User: The target is an HTH cro/C1-type domain-containing protein from Bacteroidota: MVTIGQTLQKLRESNGVSGSSIAKAAGLSTATYYNVERGYKEASFIVIFRICRFYEISLHEFADIVTPAELERPELTSIRFMEKRKAKLLRLLQEGTSSEGGTP

The starting binder is a nanobody, numbered sequentially along its chain: QVQLQESGGGLVQAGGSLRLSCAASAATIIFLRTGWYRQAPGKERAAAAAAWGGRTRYAADSVKGRFTISRDNAKNTVYLQMNSLKPEDTAVYYCAARRFVRRGYEYWGQGTQVTVSS

The predicted pose of the binder on its target:
Amino acid sequence: MVTIGQTLQKLRESNGVSGSSIAKAAGLSTATYYNVERGYKEASFIVIFRICRFYEISLHEFADIVTPAELERPELTSIRFMEKRKAKLLRLLQEGTSSEGGTP
Amino acid sequence: QVQLQESGGGLVQAGGSLRLSCAASAATIIFLRTGWYRQAPGKERAAAAAAWGGRTRYAADSVKGRFTISRDNAKNTVYLQMNSLKPEDTAVYYCAARRFVRRGYEYWGQGTQVTVSS
Repeated sequence: MVTIGQTLQKLRESNGVSGSSIAKAAGLSTATYYNVERGYKEASFIVIFRICRFYEISLHEFADIVTPAELERPELTSIRFMEKRKAKLLRLLQEGTSSEGGTP
Repeated sequence: QVQLQESGGGLVQAGGSLRLSCAASAATIIFLRTGWYRQAPGKERAAAAAAWGGRTRYAADSVKGRFTISRDNAKNTVYLQMNSLKPEDTAVYYCAARRFVRRGYEYWGQGTQVTVSS
């Protein structure tokens, strides 16, 4: 199972995106973006929102990508901590339920 | 390199149902857009259905209400459930995937034949 930062790395690699390109979209330096991926810096809401806009995915879709991994990290979380992470993801979902990305 | 392998095609009578599977390798399907295309004899390949976030987001008018897409993340597999099949659904069905940042589908399976007899 993976962290949010590891999920962002897999998303970038799977989509063939350079670190500099996604960092620019997120409003971050390239170094800061990689620190987010590595877990040395937390991704703020605005950073996550900008990343989702770059990939043309909704916050709902992003939450679907990360939610099983976050819920299945018991070694890093107490039950209270897991509830806090779930609440954060649900807030992101509620704020990002507008339009969908591309079509076939 | 991303590879897609379809299965589950075959012969079915009109009114029947069939579930196609698309197993992916060398990529995790949740990080891609996926869709199903079909090509009937003598016709151009056309989109049948597409999904985002595990839900069907597009379906051609001829298949709306009859075709749905689901996925199984643990098996890295996308499914096309086809109900109330008609002879005009006879085609080779292709699984396709694209990166989120691309507008066109880049990865294609080899296709699986679906034949619906009357």

Where is the site?

Reply: It spans target helix residues T7, K10, L11, S14, N15, F54, Y55, H60, E61, D64, I65 and P68, plus loop residues V17 and E56 to S58. All structures and binding changes here are computed, not measured. Each step is compared with the working design, the best so far.

User: Suppose the binder has R to W at position 33, in CDR1. Is it a poorer binder?

Reply: Yes, far poorer, the prediction says. R33 forms a salt bridge with target E61 and hydrogen-bonds to the target's E56 backbone. Bulky, uncharged W yields no reliable pose.

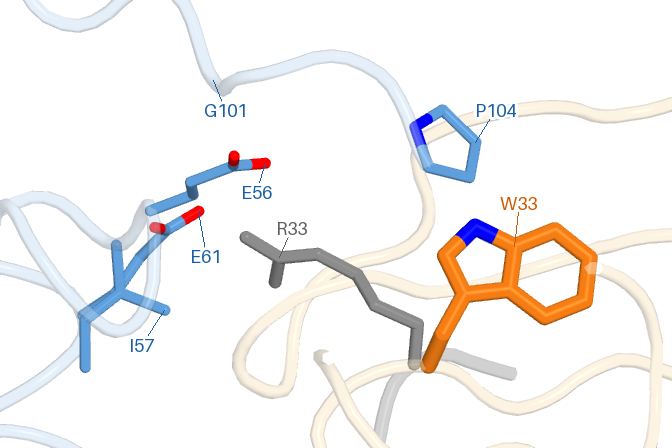
R to W at position 33 near target E56, I57 and E61, with the old side chain gray, the new orange and target residues blue. Throughout, dashed lines are the polar contacts of just the one model drawn; only those that persist from model to model count as bonds in the text.

User: Is R to S at position 102, in CDR3, neutral?

Reply: No, it's predicted to be beneficial, and joins the working design. Neither residue steadily touches the target. Binder R55 gains contact with target H60, but the cause is unclear.

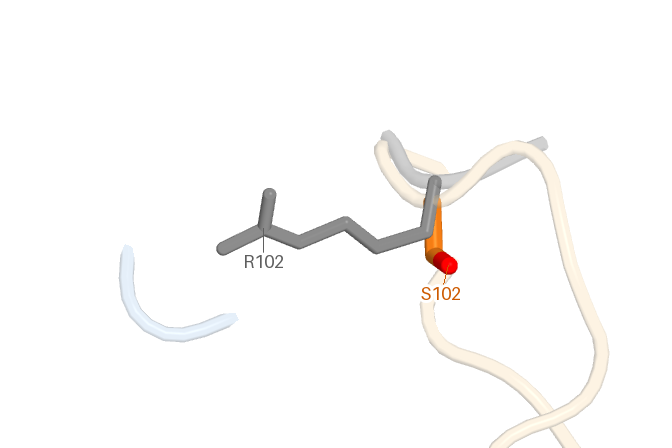
R to S at position 102, with no target residue close enough to draw.

User: How does R to N at position 33 affect recognition?

Reply: Predicted recognition suffers. Short, neutral N loses both of the arginine's bonds. The pose shifts, and binder R55 and R57 pair with target D64 and E61, apparently without compensating.

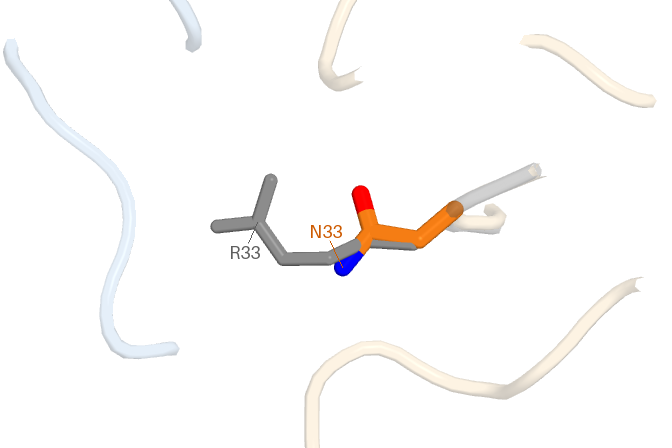
R to N at position 33, overlaid on the new pose.

User: Are F to G at position 31 and W to S at position 52, in CDR1 and CDR2, deleterious together?

Reply: Yes, in the prediction. G31 keeps a backbone bond to target N15 but loses the ring's packing against K10, L11, S14 and I65. S52 hydrogen-bonds to target E61, and the pose moves. Lost packing may matter, though neither replacement is isolated.

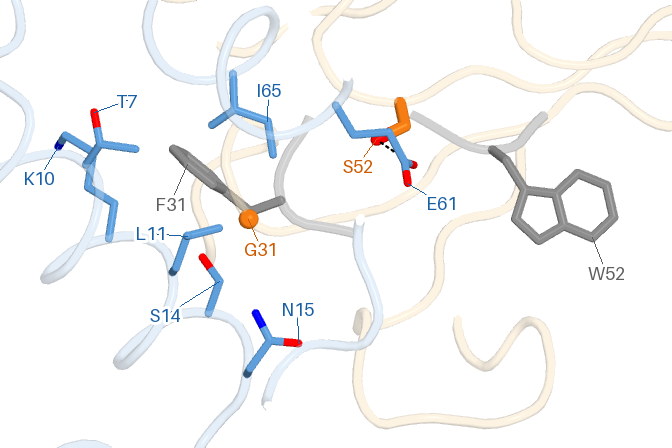
F to G at position 31 and W to S at position 52, near target K10, L11, S14, E61 and I65.

User: Suppose we have I to R at position 30 and G to K at position 53. Is binding poorer?

Reply: Yes, far poorer as modelled, with no convincing pose. I30 only grazes target I65, while G53's backbone bonds to target E61. Either long, charged replacement could be responsible.

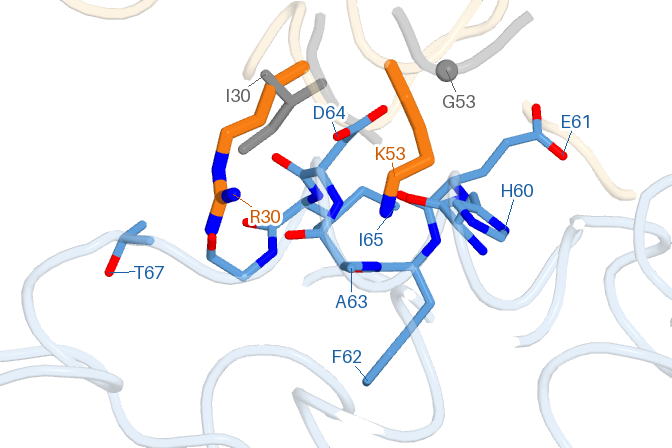
I to R at position 30 and G to K at position 53, overlaid on the earlier pose near target E61, D64 and I65.

User: Is R to Y at position 33 neutral?

Reply: No, it's predicted to be very detrimental. Y33 bonds to the target's Y55 backbone but offers E61 no charge. The pose shifts, and binder F31 leaves target K10, L11 and S14.

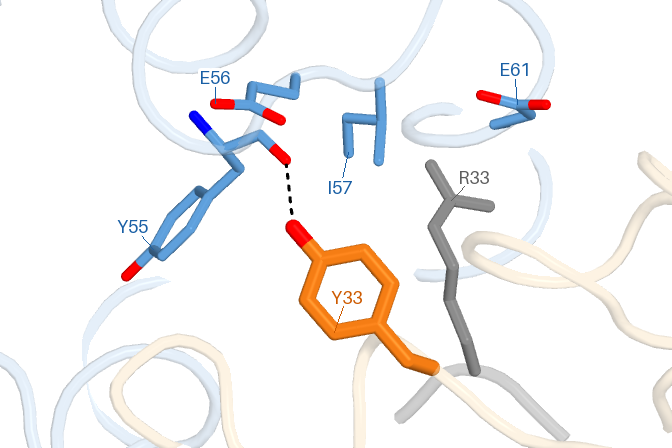
R to Y at position 33, near target Y55, E56 and E61.

User: What does R to L at position 33 do to recognition?

Reply: Predicted recognition suffers badly, and no dependable pose emerges. Leucine's side chain can make neither of arginine's bonds, suggesting that this acidic patch favors a positive partner.

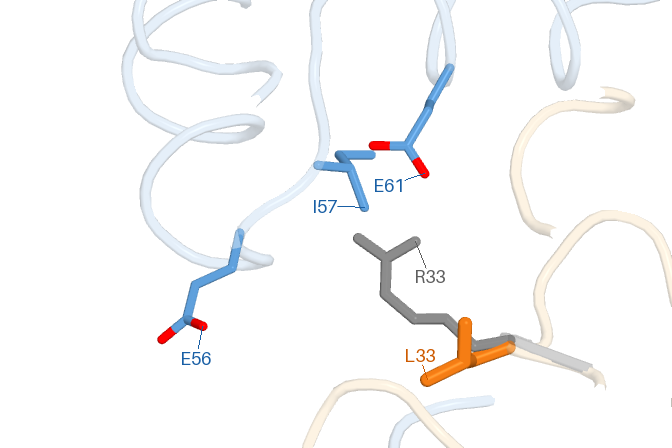
R to L at position 33, overlaid on the earlier pose near target E56, I57 and E61.

User: Are G to S at position 54 and F to H at position 100, in CDR2 and CDR3, deleterious?

Reply: Yes, the pair is predicted to be. S54 adds a hydrogen bond to target D64. The more polar H100 keeps target N15, Y55 and I57 but loses L11 and I65, and binder R33 loses its salt bridge. The blame can't be divided.

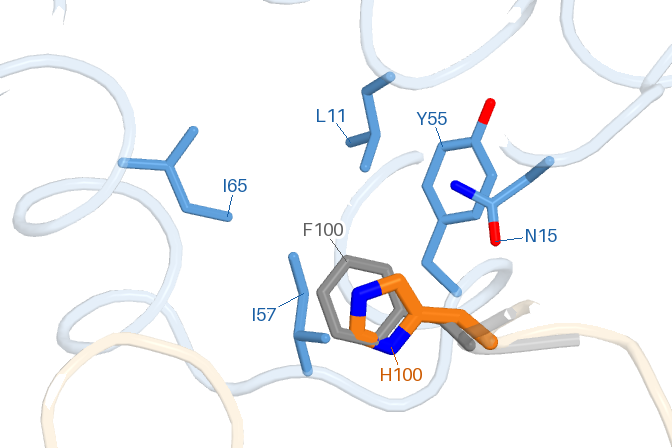
F to H at position 100, near target L11, N15, Y55, I57 and I65.

User: Would V to P at position 101, in CDR3, make a poorer binder?

Reply: Yes, a far poorer one, computationally. V101 rests against target Y55, whereas proline gives no credible pose, perhaps because it constrains the loop.

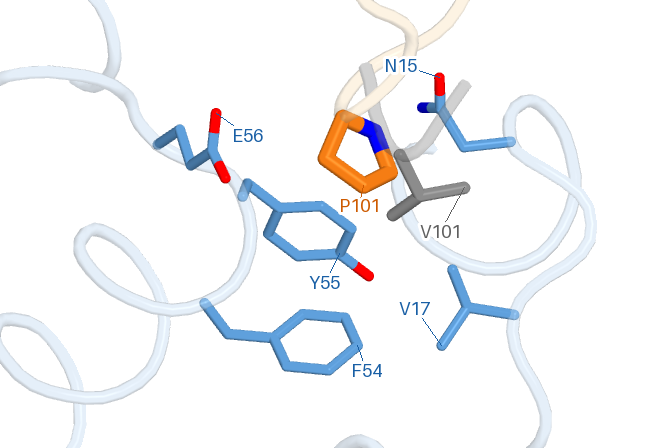
V to P at position 101, near target V17, F54 and Y55.

User: Is V to G at position 101 neutral?

Reply: No, it's predicted to be strongly detrimental, again without a reliable pose. Glycine has no side chain to lay against target Y55, so valine may supply both packing and loop shape.

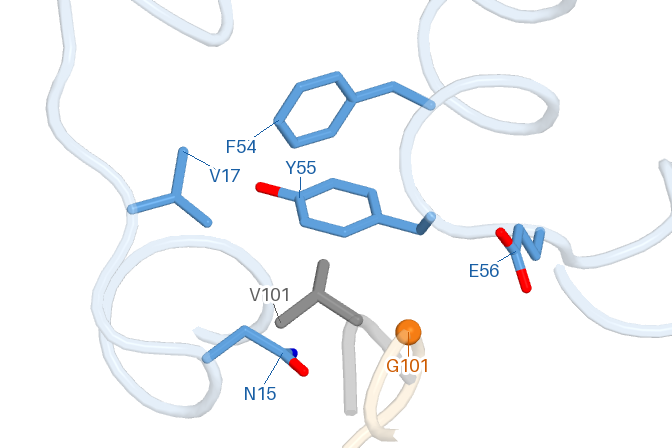
V to G at position 101, near target V17, F54 and Y55.

User: How is recognition affected by R to Y at position 33 with G to S at position 104?

Reply: Predicted recognition falls sharply, with no trustworthy pose. G104, in CDR3, has no steady target contact, and serine there fails to rescue Y33, which already fares badly alone.

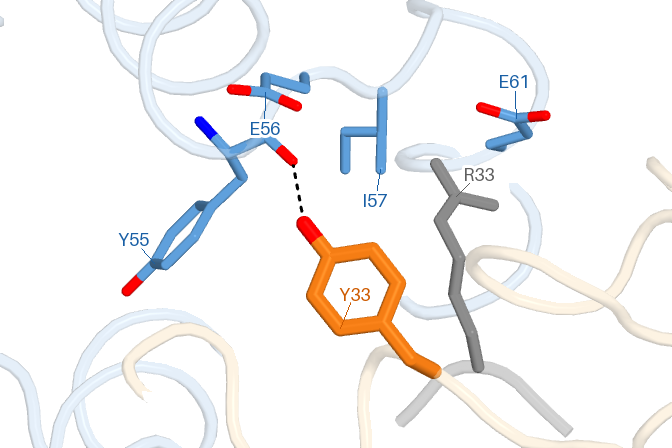
R to Y at position 33, near target Y55, E56 and E61.

User: Is G to H at position 53 deleterious?

Reply: No, it's predicted to be neutral, so glycine stays. The backbone bond to target E61 gives way to a glancing contact, suggesting that bond is dispensable.

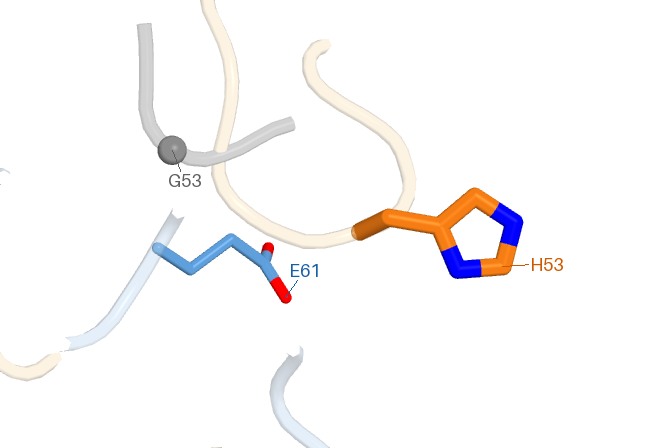
G to H at position 53, overlaid on the new pose near target E61.

User: Suppose CDR1 has L to P at position 32. Is binding poorer?

Reply: Yes, far poorer in the prediction, with no settled pose. L32 only brushes target S14, so proline may instead distort the backbone between binder F31 and R33.

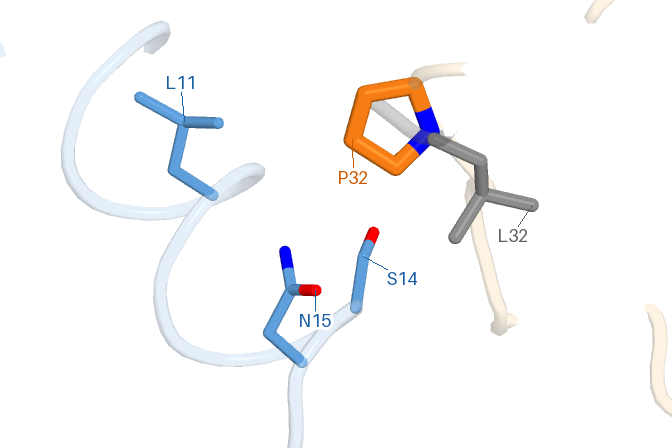
L to P at position 32, near target L11, S14 and N15.

User: Is R to L at position 55, in CDR2, neutral?

Reply: Yes, it's predicted to be neutral, and isn't kept. R55 lies against target H60, while L55 makes no steady contact, so that packing seems to add little.

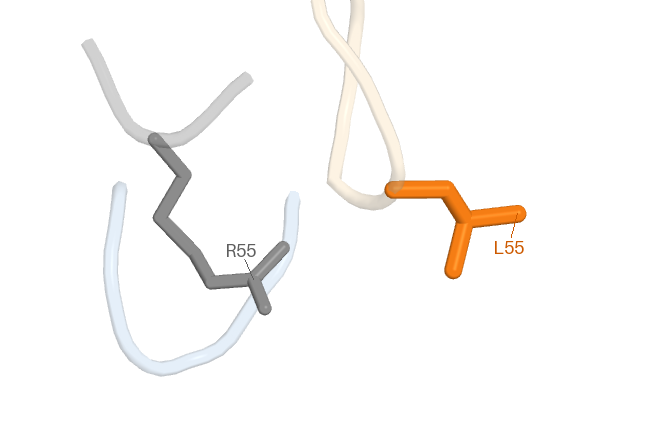
R to L at position 55, overlaid on the new pose.

User: What is the effect of F to L at position 100 on recognition?

Reply: Predicted recognition improves, and L100 enters the working design. It keeps the backbone bond to target N15 and packing on N15, Y55 and I57, but gives up L11 and I65. The pose shifts: binder W52 reaches target I65, and binder R55 forms a salt bridge with target D64. A smaller hydrophobic residue may allow better seating.

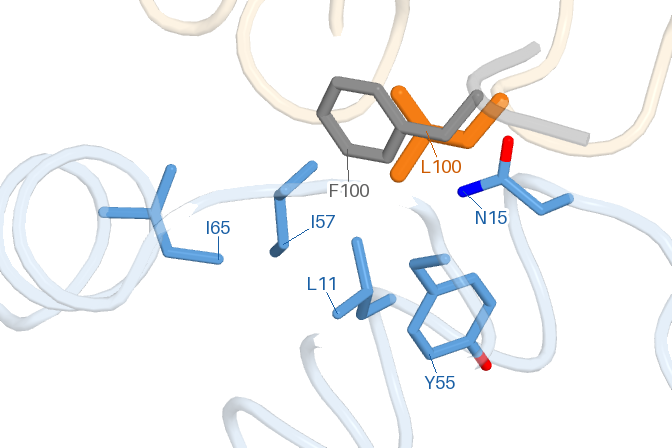
F to L at position 100, near target L11, N15, Y55, I57 and I65.

User: Is L to R at position 100 deleterious?

Reply: Yes, severely, as modelled. R100 keeps leucine's contacts and pairs with target E61, but the pose shifts, binder R33 loses that partner, and binder W52 leaves target I65. Charge probably suits this largely hydrophobic spot poorly.

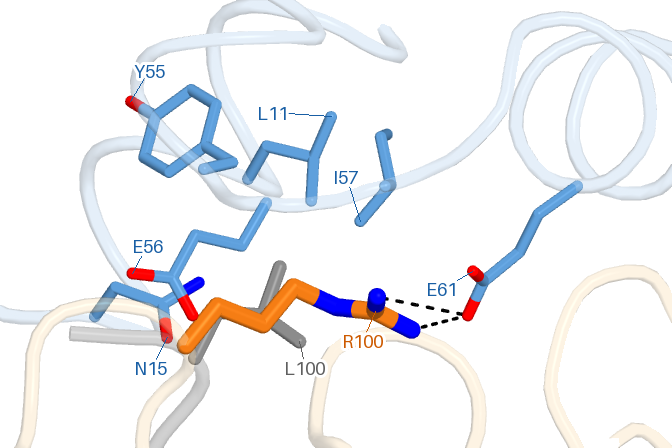
L to R at position 100, near target N15, Y55, I57 and E61.

User: Suppose we combine W to I at position 52 with R to L at position 55. Is the binder poorer?

Reply: No, it's predicted to be better, and both are carried forward. I52 keeps target I57 and E61, dropping F62 and I65. L55 trades the salt bridge for packing along target H60, E61 and D64. In the shifted pose, binder G54 and framework R71 engage target D64, and binder R57 bonds to the target's E56 backbone, while binder R33 loses its salt bridge. L55 alone was neutral in an earlier design, but neither replacement is isolated in this one.

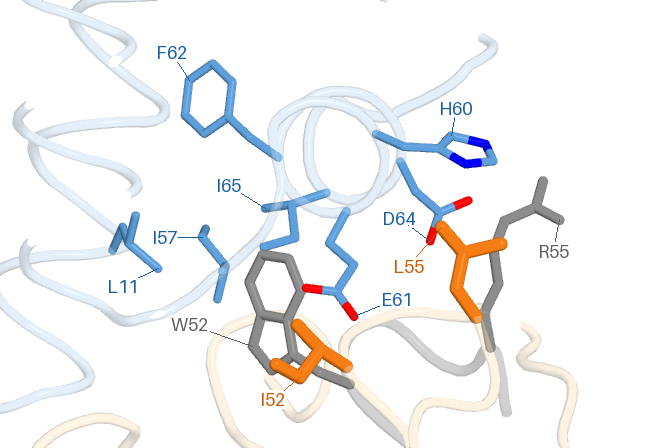
W to I at position 52 and R to L at position 55, near target I57, H60, E61 and D64.

User: Is V to P at position 101 neutral in this design?

Reply: No, it's predicted to be highly detrimental. Proline touches target F54, Y55 and E56 but loses valine's contact with V17, and binder L100 comes off target I57. Loop distortion is again plausible.

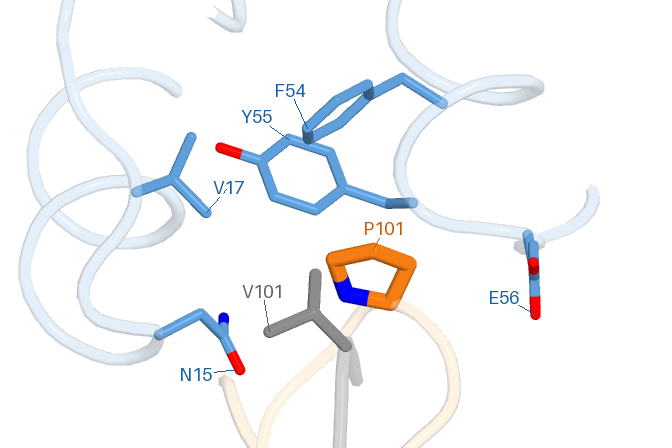
V to P at position 101, near target V17, F54, Y55 and E56.

User: How do F to S at position 31 and L to S at position 55 affect recognition?

Reply: Predicted recognition suffers greatly. S31 keeps target L11 and N15 but loses K10, S14 and I65. S55 swaps leucine's packing for a hydrogen bond to target D64. Binder R33 regains its bonds, yet these apparently cannot offset the combined loss of packing.

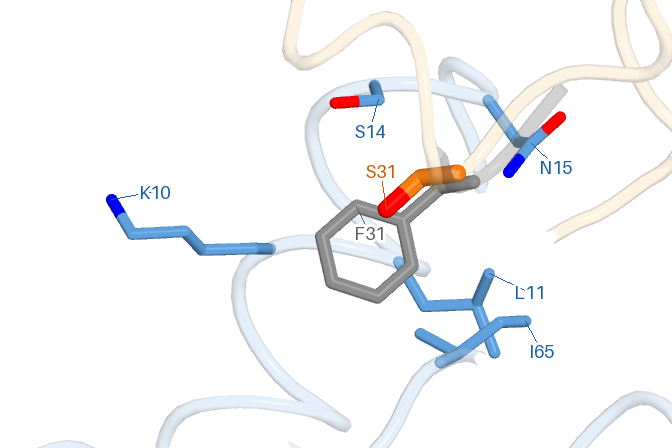
F to S at position 31, overlaid on the new pose near target K10, L11, S14, N15 and I65.

User: Which design is best overall?

Reply: The one with I52, L55, L100 and S102, predicted to bind far better than the start, with a confidently modelled interface: QVQLQESGGGLVQAGGSLRLSCAASAATIIFLRTGWYRQAPGKERAAAAAAIGGLTRYAADSVKGRFTISRDNAKNTVYLQMNSLKPEDTAVYYCAARRLVSRGYEYWGQGTQVTVSS

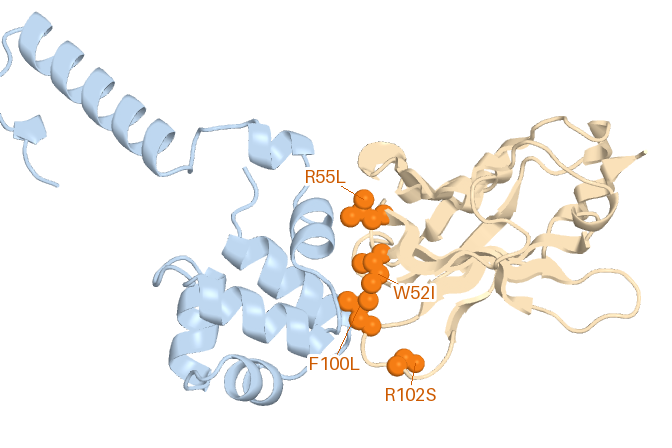
The final complex, target pale blue and binder pale orange, with changed side chains as orange spheres.

User: What does this target want from a binder?

Reply: The predictions favor hydrophobic packing beside polar anchors. Binder F31 covers target K10, L11, S14 and I65, although it is only ever replaced alongside another residue. Leucine is preferred at position 100, against target Y55 and I57, and valine at 101, against V17, F54 and Y55. The backbones at binder positions 31 and 100 both bond to target N15.

Around target H60, E61 and D64, the predictions favor I52 and L55 together, with binder R57 and R71 pairing with the acids. Arginine beats every alternative tried at position 33, though it makes no steady contact in the best design. Serine is favored over arginine at 102, for unclear reasons.

They disfavor proline at 32 or 101, glycine at 101, arginine at 100, and trading large packing residues for very small ones, even when new hydrogen bonds appear.